A surface that mixes exposed hydrophobic side chains with charged ones poses a chemical problem: a binder must cover the greasy parts without stranding the charges it takes out of water. The target here, the CRISPR system Cms protein Csm2 from Coriobacteriia, offers such a site, built mostly from helices. The binder is a nanobody. All structures and binding verdicts below come from computation, and none from experiment.

Target sequence: MAKKLVHMKLDDNLVLDEMNYADSAEKVMRRLSSERNKNNEAFCGLTTTKLRRLYSLVMNIYTKVGTLDDFEEHRTDLQYLKVKMAYEAGRDDSVKAFLSKTGLRELIGRIESYDQFILYCRYAESLVAYFKFYGGKE

Starting nanobody: QVQLVESGGGLVQPGRSLRLSCAASGYILELTYVAWYRQAPGKQRELVASINIFGDTNYADSVKGRFTISRDNGKNTVYLQMNSLKPEDTAVYYCNVDFGEYWGQGTQVTVSS

A model of the two together, with the target as the first chain:
């Protein structure tokens, strides 16, 4: 029997799977690189420092999970990650817009398995790569 | 097509140092989270150290202050400098990229008198 692809769907415009997660990240980041906010800034005004902070929140959970056996013990950490992301969005309009347009916060609520968590991590990492590729500010 | 090759393991006395290398081909280590894991006989594989795209590092509590992970992007290689080795550090050490997708074959580290 063919193995089904791991996937997550946020809405009709953001469906991630093992084959497309990097393409999805590129599409989002290419669009954000061309759009401008009220201050004429690309990427919702997000900087490398702010992206590094968001990425570190995700990777801190990954370092705790480690393996499949540990994932179920860390489900509450995913809820707390969602809260941490909401806190960062509440204190910084650039972060709020970026999280909303990338779905990085809302996708956390769609994680039900270890393999979906890994897919989420790959998506987050791809966003970082395309931020650099499309000229995100240092 | 992705290959990770660990090297630098061996048999050493307690208190000595080793430097492990993970050289990659078919994959750019600068563009990914890279981790060192270890597995002792009869135990689960455990995270030892990691380095992310931004160069931020993380360490298991048991190795903090003794081990240092670093990256040489020009050589597409990640290192694990292991100082003040203890018998408890005896294990096969593996490097890993892409969140568990690609693993090297491992290099044995044995710390014994």
């Amino acid at each position: 029997m063919a193995k089904k692809l791991v996937h997550m769907k946020l809405d009709d415009n953001l469906v991630l799977d093992e084959m497309n997660y990097a393409d999805s990240a590129e599409k989002v980041m290419r669009r954000l690189s061309s759009e401008r906010n009220k201050n004429n800034e690309a990427f919702c005004g997000l900087t490398t420092t702010k992206l590094r902070r968001l990425y570190s929140l995700v990777m801190n959970i990954y370092t705790k999970v480690g393996t499949l056996d540990d994932f179920e013990e860390h489900r509450t950490d995913l809820q707390y990650l969602k809260v941490k992301m909401a806190y960062e969005a509440g204190r910084d309009d650039s972060v709020k817009a970026f999280l909303s347009k990338t779905g990085l916060r809302e996708l956390i609520g769609r994680i039900e398995s270890y393999d979906q968590f890994i897919l989420y991590c790959r998506y987050a990492e791809s966003l970082v790569a395309y931020f650099k590729f499309y000229g995100g500010k240092e | 097509q992705v290959q990770l090759v660990e090297s630098g393991g061996g048999l050493v006395q307690p208190g000595r140092s080793l430097r492990l290398s993970c050289a990659a081909s078919g994959y750019i280590l600068e563009l990914t989270y890279v981790a060192w894991y270890r597995q002792a006989p009869g135990k689960q594989r455990e995270l030892v150290a990691s380095i992310n795209i931004f160069g931020d590092t993380n360490y298991a509590d048991s190795v903090k202050g003794r081990f240092t992970i670093s990256r040489d992007n020009g050589k597409n290689t990640v290192y694990l400098q292991m100082n003040s080795l203890k018998p408890e550090d005896t294990a096969v050490y593996y490097c890993n990229v892409d969140f568990g997708e690609y693993w090297g074959q491992g290099t044995q580290v044995t710390v014994s008198s």

Numbering runs sequentially along each chain, without an antibody numbering scheme. At the outset, the binder's CDR1 loop lies by target Met59, Tyr62 and Glu125, CDR2 by target Arg52, Tyr55 and Val128, and CDR3 by target Ile118 and Arg122. Each step makes one replacement in the binder and is compared with the template, the best design up to that point.

What does p.Phe99Leu do in CDR3?

Result: The predicted effect is strongly negative. Phenylalanine sits among target Met59, Tyr62, Ile118, Cys121, Arg122 and Glu125, whereas the leucine variant cannot be placed reliably on the target. Hydrophobicity alone seems insufficient for this pocket. The template is unchanged.

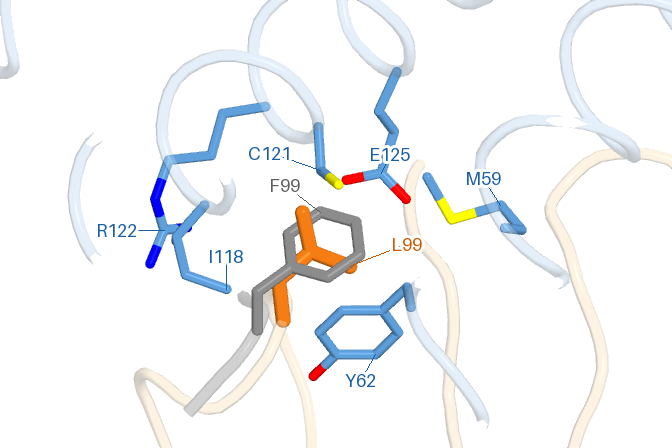
The p.Phe99Leu site among target Met59, Tyr62, Ile118 and Arg122, with the old side chain gray, the new one orange and target residues blue. Throughout, dashed lines are the polar contacts of just the one model drawn; the text counts only contacts that most of the models share.

Next door, what follows from p.Asp98Asn?

Result: Here the predicted effect is positive. Aspartate forms a salt bridge with target Arg122. Asparagine gives that up but still rests against the arginine, keeps the backbone hydrogen bond to it and adds a hydrogen bond to target Tyr21. Binder Phe99 also gains a backbone bond to Arg122. This network may outweigh the charge pair, and Asn98 enters the template.

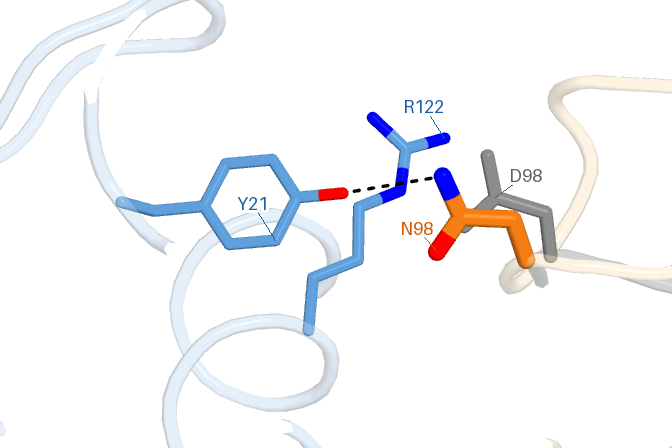
The p.Asp98Asn replacement beside target Tyr21 and Arg122.

How does the design respond to p.Asp56Gly in CDR2?

Result: A large negative effect is predicted. Aspartate pairs with target Arg52, while glycine makes no lasting contact. Unlike the previous step, this one offers nothing in exchange for the salt bridge, which probably explains the cost. Asp56 stays.

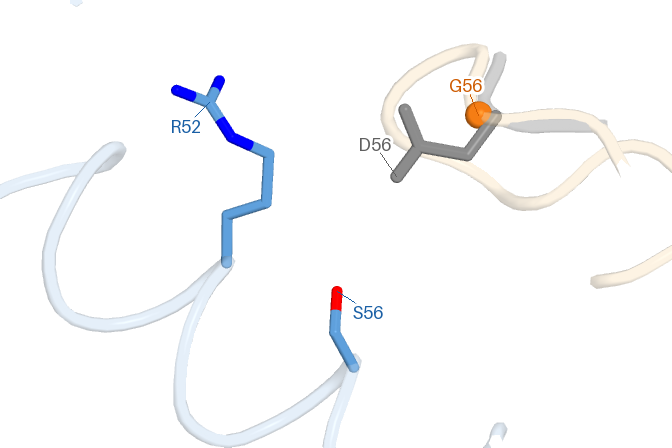
The p.Asp56Gly replacement near target Arg52 and Ser56.

What comes of p.Gly100Ser in CDR3?

Result: The predicted effect is negative. Glycine only grazes target Tyr62 and Arg122, and serine merely extends that faint contact to Tyr114. CDR2 gains contacts, but binder framework residue Tyr37 loses its hydrogen bond to target Tyr62. The loop may need glycine's flexibility, though the contacts do not settle this. Gly100 is kept.

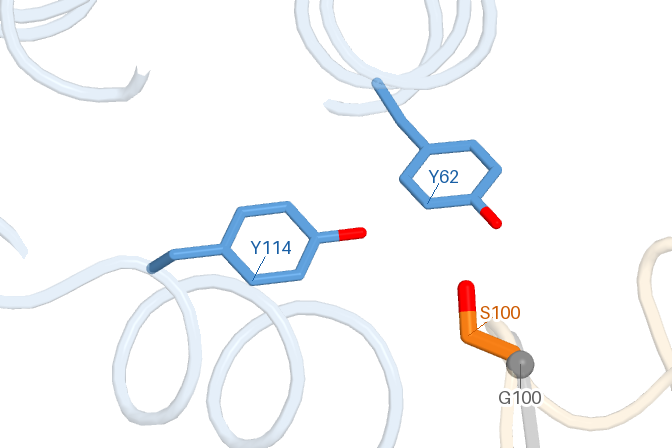
The p.Gly100Ser replacement near target Tyr62 and Tyr114.

How does a larger ring fare, with p.Phe99Trp?

Result: Its predicted effect is sharply negative. Tryptophan keeps phenylalanine's neighbours, reaches target Tyr55 and hydrogen-bonds to Glu125. However, the backbone bond to target Arg122 disappears, as does the bond from binder Tyr37 to target Tyr62. The extra bulk plausibly disturbs the fit, so more contact need not mean a better design. Phe99 remains.

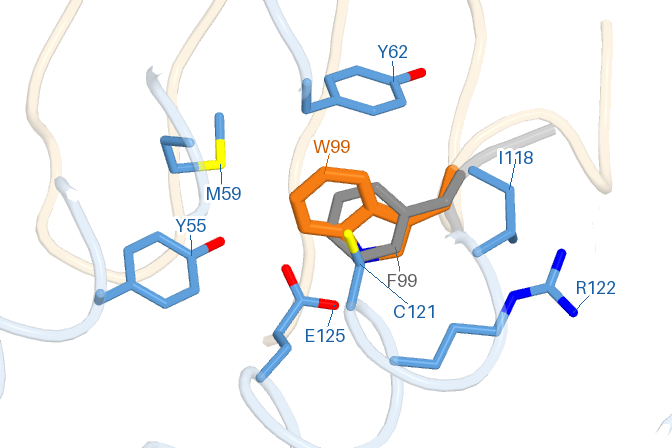
The p.Phe99Trp replacement among target Tyr55, Met59, Tyr62, Arg122 and Glu125.

And with no side chain there, as in p.Phe99Gly?

Result: Again the predicted effect is strongly negative. Glycine just brushes target Tyr62, Ile118 and Arg122, and binder Asn98 and Tyr37 lose their bonds to target Tyr21 and Tyr62. New contacts at target Thr63 and Leu68 apparently cannot make up for an emptied pocket. The template stands.

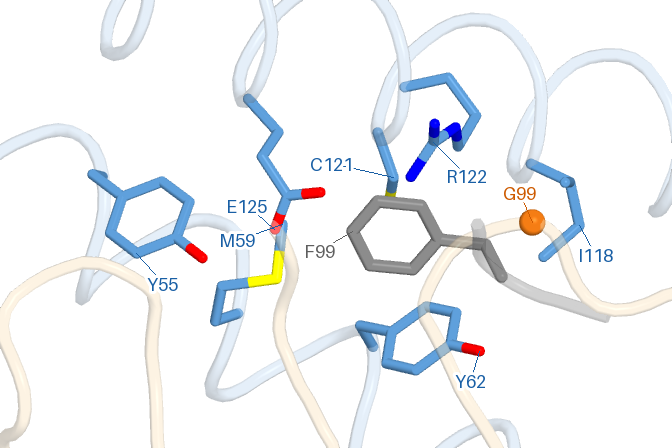
The p.Phe99Gly replacement facing target Met59, Tyr62, Ile118 and Arg122.

What happens with p.Phe54Leu in CDR2?

Result: The effect, as predicted, is negative by a wide margin. Phenylalanine spans target Thr48, Arg52, Tyr55 and Val128, but leucine retains only Arg52 and Val128. Binder Ile53 also stops nestling against Tyr55. A broad, flat ring seems necessary to cover this patch, and Phe54 is retained.

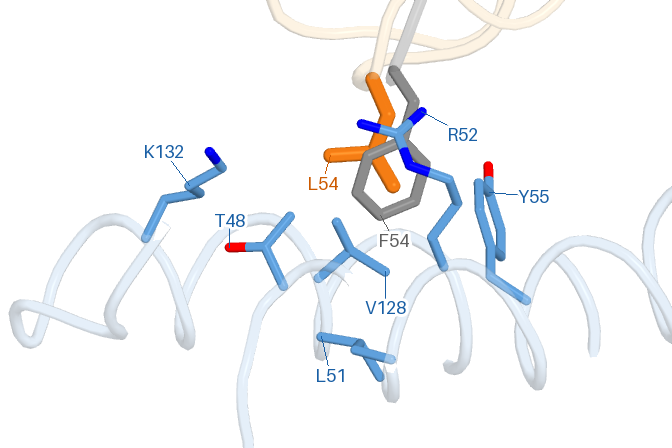
The p.Phe54Leu replacement amid target Thr48, Arg52, Tyr55 and Val128.

Where does p.Asp56His lead?

Result: It leads to a strongly negative predicted effect. Histidine is polar but has no negative charge to offer target Arg52, and it finds no stable partner. Together with the glycine variant, this suggests that the carboxylate is what matters. The template keeps its aspartate.

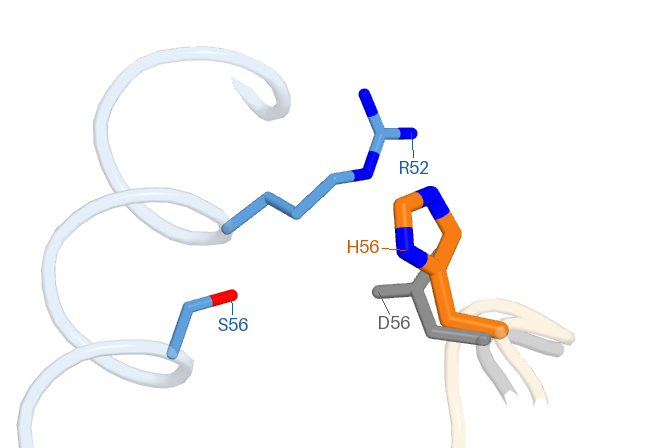
The p.Asp56His replacement near target Arg52 and Ser56.

In CDR1, what is the consequence of p.Tyr33Leu?

Result: The prediction is for a positive effect. Like tyrosine, leucine lies against target Met59 and Tyr62 and bonds through its backbone to Glu125. The differences are elsewhere: binder Gln44 hydrogen-bonds to target Thr67, binder Leu47 meets target Tyr62, and binder Ile53 exchanges target Ala129 for Glu125. A compact hydrophobic side chain may let the surfaces settle together more comfortably. Leu33 is carried forward.

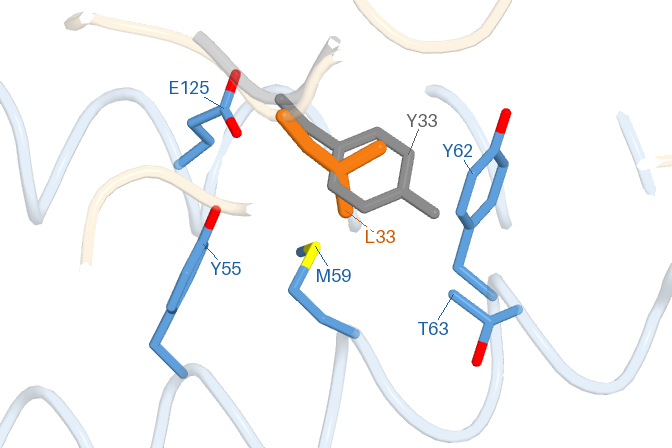
The p.Tyr33Leu replacement beside target Met59, Tyr62 and Glu125.

What about moving a side-chain branch, with p.Ile53Leu in CDR2?

Result: The predicted effect is neutral. Both isomers touch target Tyr55, Glu125 and Val128, although leucine lacks the backbone hydrogen bond to Tyr55. The exact branching appears unimportant, and Ile53 stays.

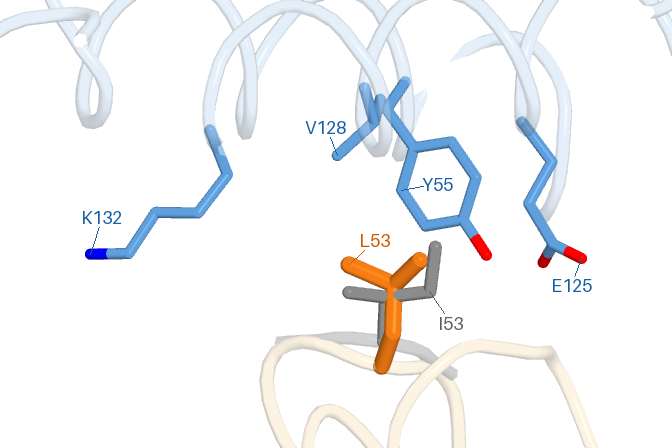
The p.Ile53Leu replacement among target Tyr55, Glu125 and Val128.

How does p.Ser50Gly, also in CDR2, turn out?

Result: No appreciable effect is predicted. Serine skims target Thr63, and glycine has no steady partner. Some contacts lapse elsewhere, including that of binder Leu33 with target Met59, at no evident cost. Serine probably contributes little, but remains in the template.

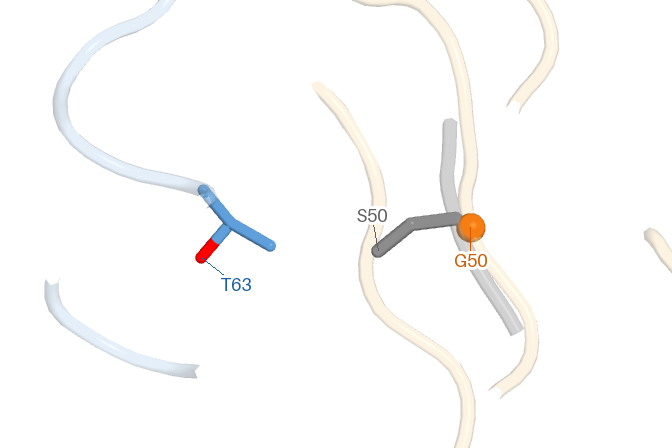
The p.Ser50Gly replacement near target Thr63.

What does a longer amide do, in the CDR2 replacement p.Asn52Gln?

Result: On balance, the predicted effect is neutral. Asparagine touches only target Tyr55, while glutamine also reaches Met59 and hydrogen-bonds to Ser56 and Asn60. Meanwhile, binder Gln44 and Leu47 lose target Thr67 and Tyr62. Exposed hydrogen bonds often gain little because they replace bonds to water, which may apply here. The template is unaltered.

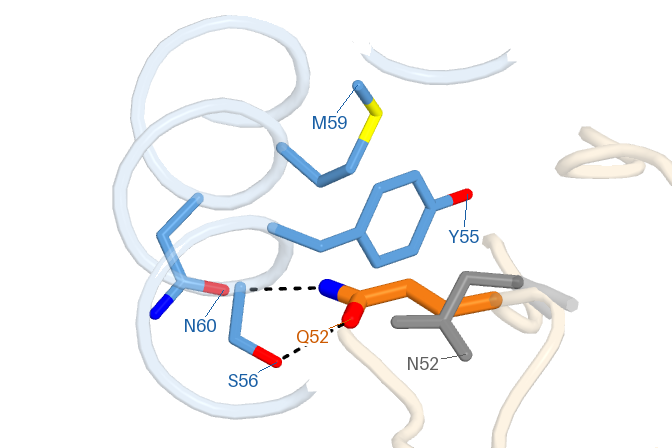
The p.Asn52Gln replacement along target Tyr55, Ser56, Met59 and Asn60.

Back in CDR1, what is the outcome of p.Leu33Lys?

Result: A negative effect is predicted. Lysine preserves leucine's contacts with target Met59, Tyr62 and Glu125, but forms no salt bridge with the glutamate. Binder Tyr37 and Gln44 lose their hydrogen bonds to the target. An unpaired charge likely suits this hydrophobic spot poorly, and Leu33 holds its place.

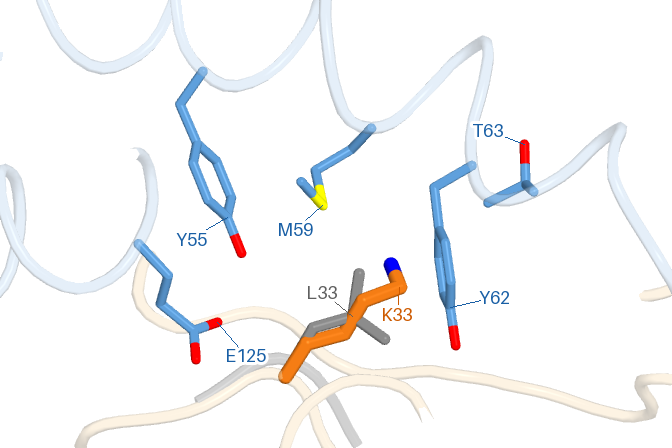
The p.Leu33Lys replacement beside target Met59, Tyr62 and Glu125.

What does lysine do one position earlier, in p.Thr32Lys?

Result: This time the predicted effect is neutral. Threonine hydrogen-bonds to target Glu125, whereas lysine scarcely reaches it. The threonine bond seems dispensable, and opposite charges do not pair merely by being neighbours. Thr32 is kept.

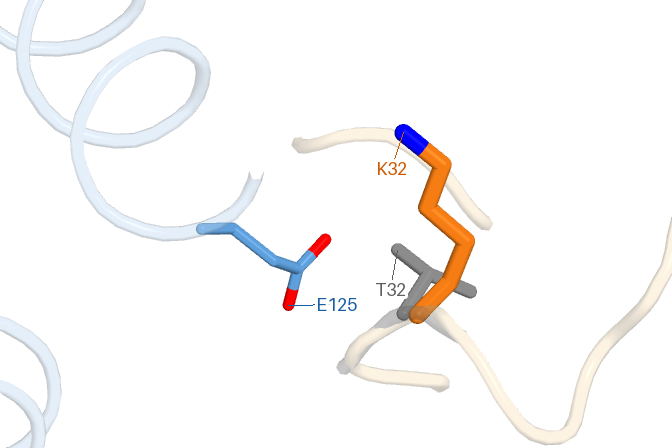
The p.Thr32Lys replacement next to target Glu125.

How is a flexible chain received in CDR2, with p.Ile53Met?

Result: The predicted effect is negligible. Methionine still leans on target Tyr55 and Val128, while giving up the Glu125 contact and the backbone bond to Tyr55. As with leucine, a medium-sized hydrophobic group appears sufficient. The template retains Ile53.

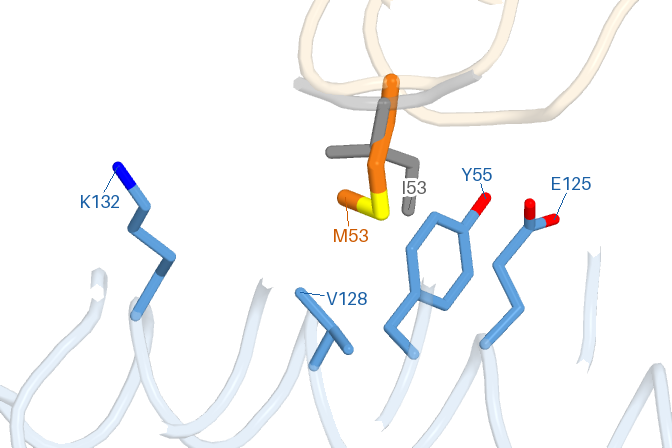
The p.Ile53Met replacement among target Tyr55, Glu125 and Val128.

What results from p.Leu31Gly in CDR1?

Result: Neither a positive nor a negative effect is predicted. Leucine makes only glancing contact with target Glu125, so glycine, which touches nothing consistently, presumably has little to lose. Leu31 stays.

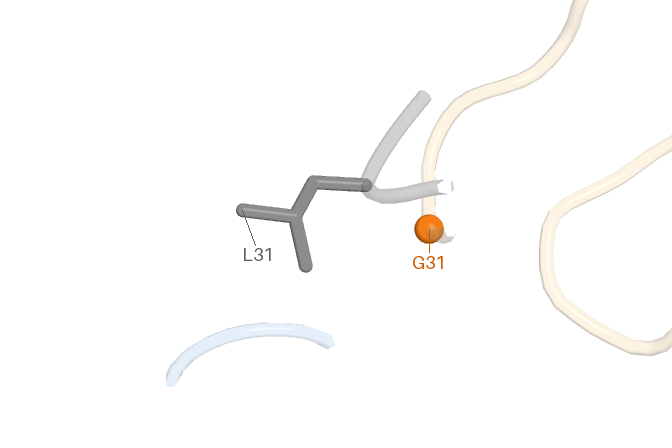
The p.Leu31Gly replacement, with no target residue close enough to be drawn.

What does an aromatic side chain do in CDR2, with p.Asn52Trp?

Result: This replacement has a positive predicted effect. Where asparagine meets only target Tyr55, tryptophan stretches across Tyr55, Ser56, Met59, Asn60 and Thr63. Binder Phe54 gains target Leu51, although binder Gln44 loses its hydrogen bonds and Leu47 leaves target Tyr62. Since glutamine reaches much the same stretch without benefit, broad coverage by the ring is the likely advantage. Trp52 joins the template.

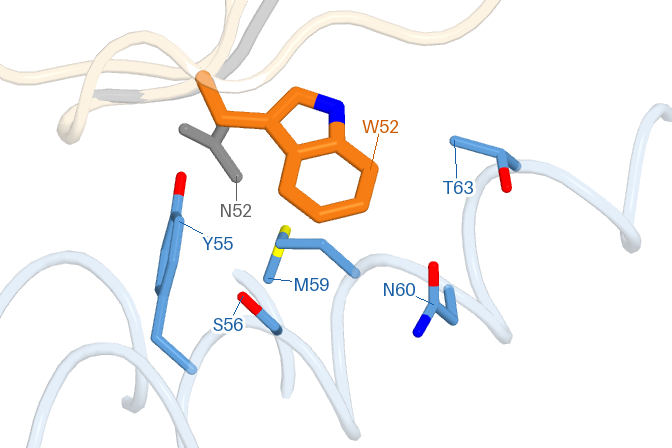
The p.Asn52Trp replacement across target Tyr55, Ser56, Met59, Asn60 and Thr63.

What happens when CDR3 takes an acidic side chain, through p.Phe99Glu?

Result: The predicted effect is heavily negative, and no trustworthy bound arrangement emerges. Although target Arg122 is nearby, glutamate would put a charge where phenylalanine meets target Met59, Tyr62, Ile118 and Cys121, with acidic Glu125 close by. That mismatch is a plausible cause. Phe99 is retained.

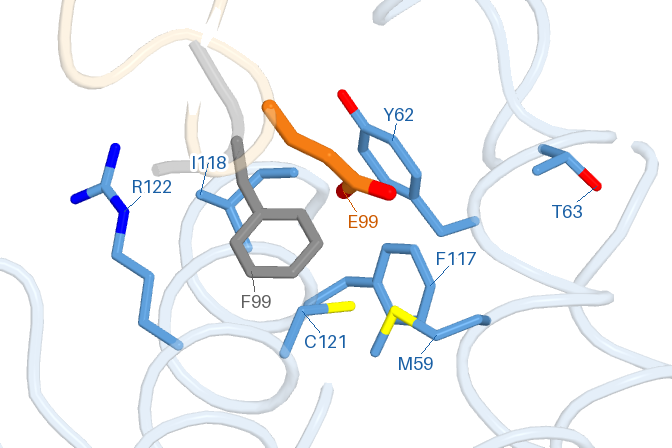
The p.Phe99Glu variant laid onto the earlier design's pose, among target Met59, Tyr62, Ile118 and Arg122.

The best design overall carries p.Tyr33Leu, p.Asn52Trp and p.Asp98Asn. Its predicted binding is far better than that of the starting nanobody, and its interface is modelled with confidence.

Final nanobody: QVQLVESGGGLVQPGRSLRLSCAASGYILELTLVAWYRQAPGKQRELVASIWIFGDTNYADSVKGRFTISRDNGKNTVYLQMNSLKPEDTAVYYCNVNFGEYWGQGTQVTVSS

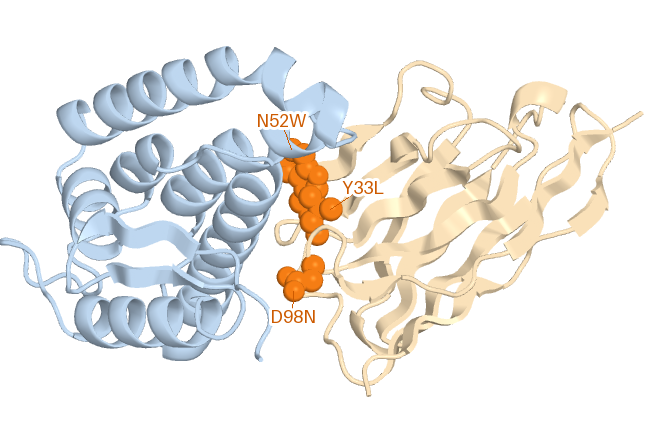
The whole final complex, with the target pale blue, the binder pale orange and side chains that differ from the start shown as orange spheres.

For this target, the predictions favor a binder anchored by Phe99 in the pocket around target Met59, Tyr62, Ile118 and Cys121, by Phe54 over target Tyr55 and Val128, and by Asp56 paired with target Arg52. Around these anchors they favor compact, hydrophobic leucine at binder position 33, broad tryptophan at 52 along the target helix, and a neutral amide at 98 that engages target Tyr21 and Arg122. Position 53 accepts several medium-sized hydrophobic residues, and positions 31, 32 and 50 tolerate the replacements tried. The predictions argue against shrinking either phenylalanine, enlarging or charging position 99, removing the negative charge at 56, placing lysine at 33, or exchanging Gly100 for serine.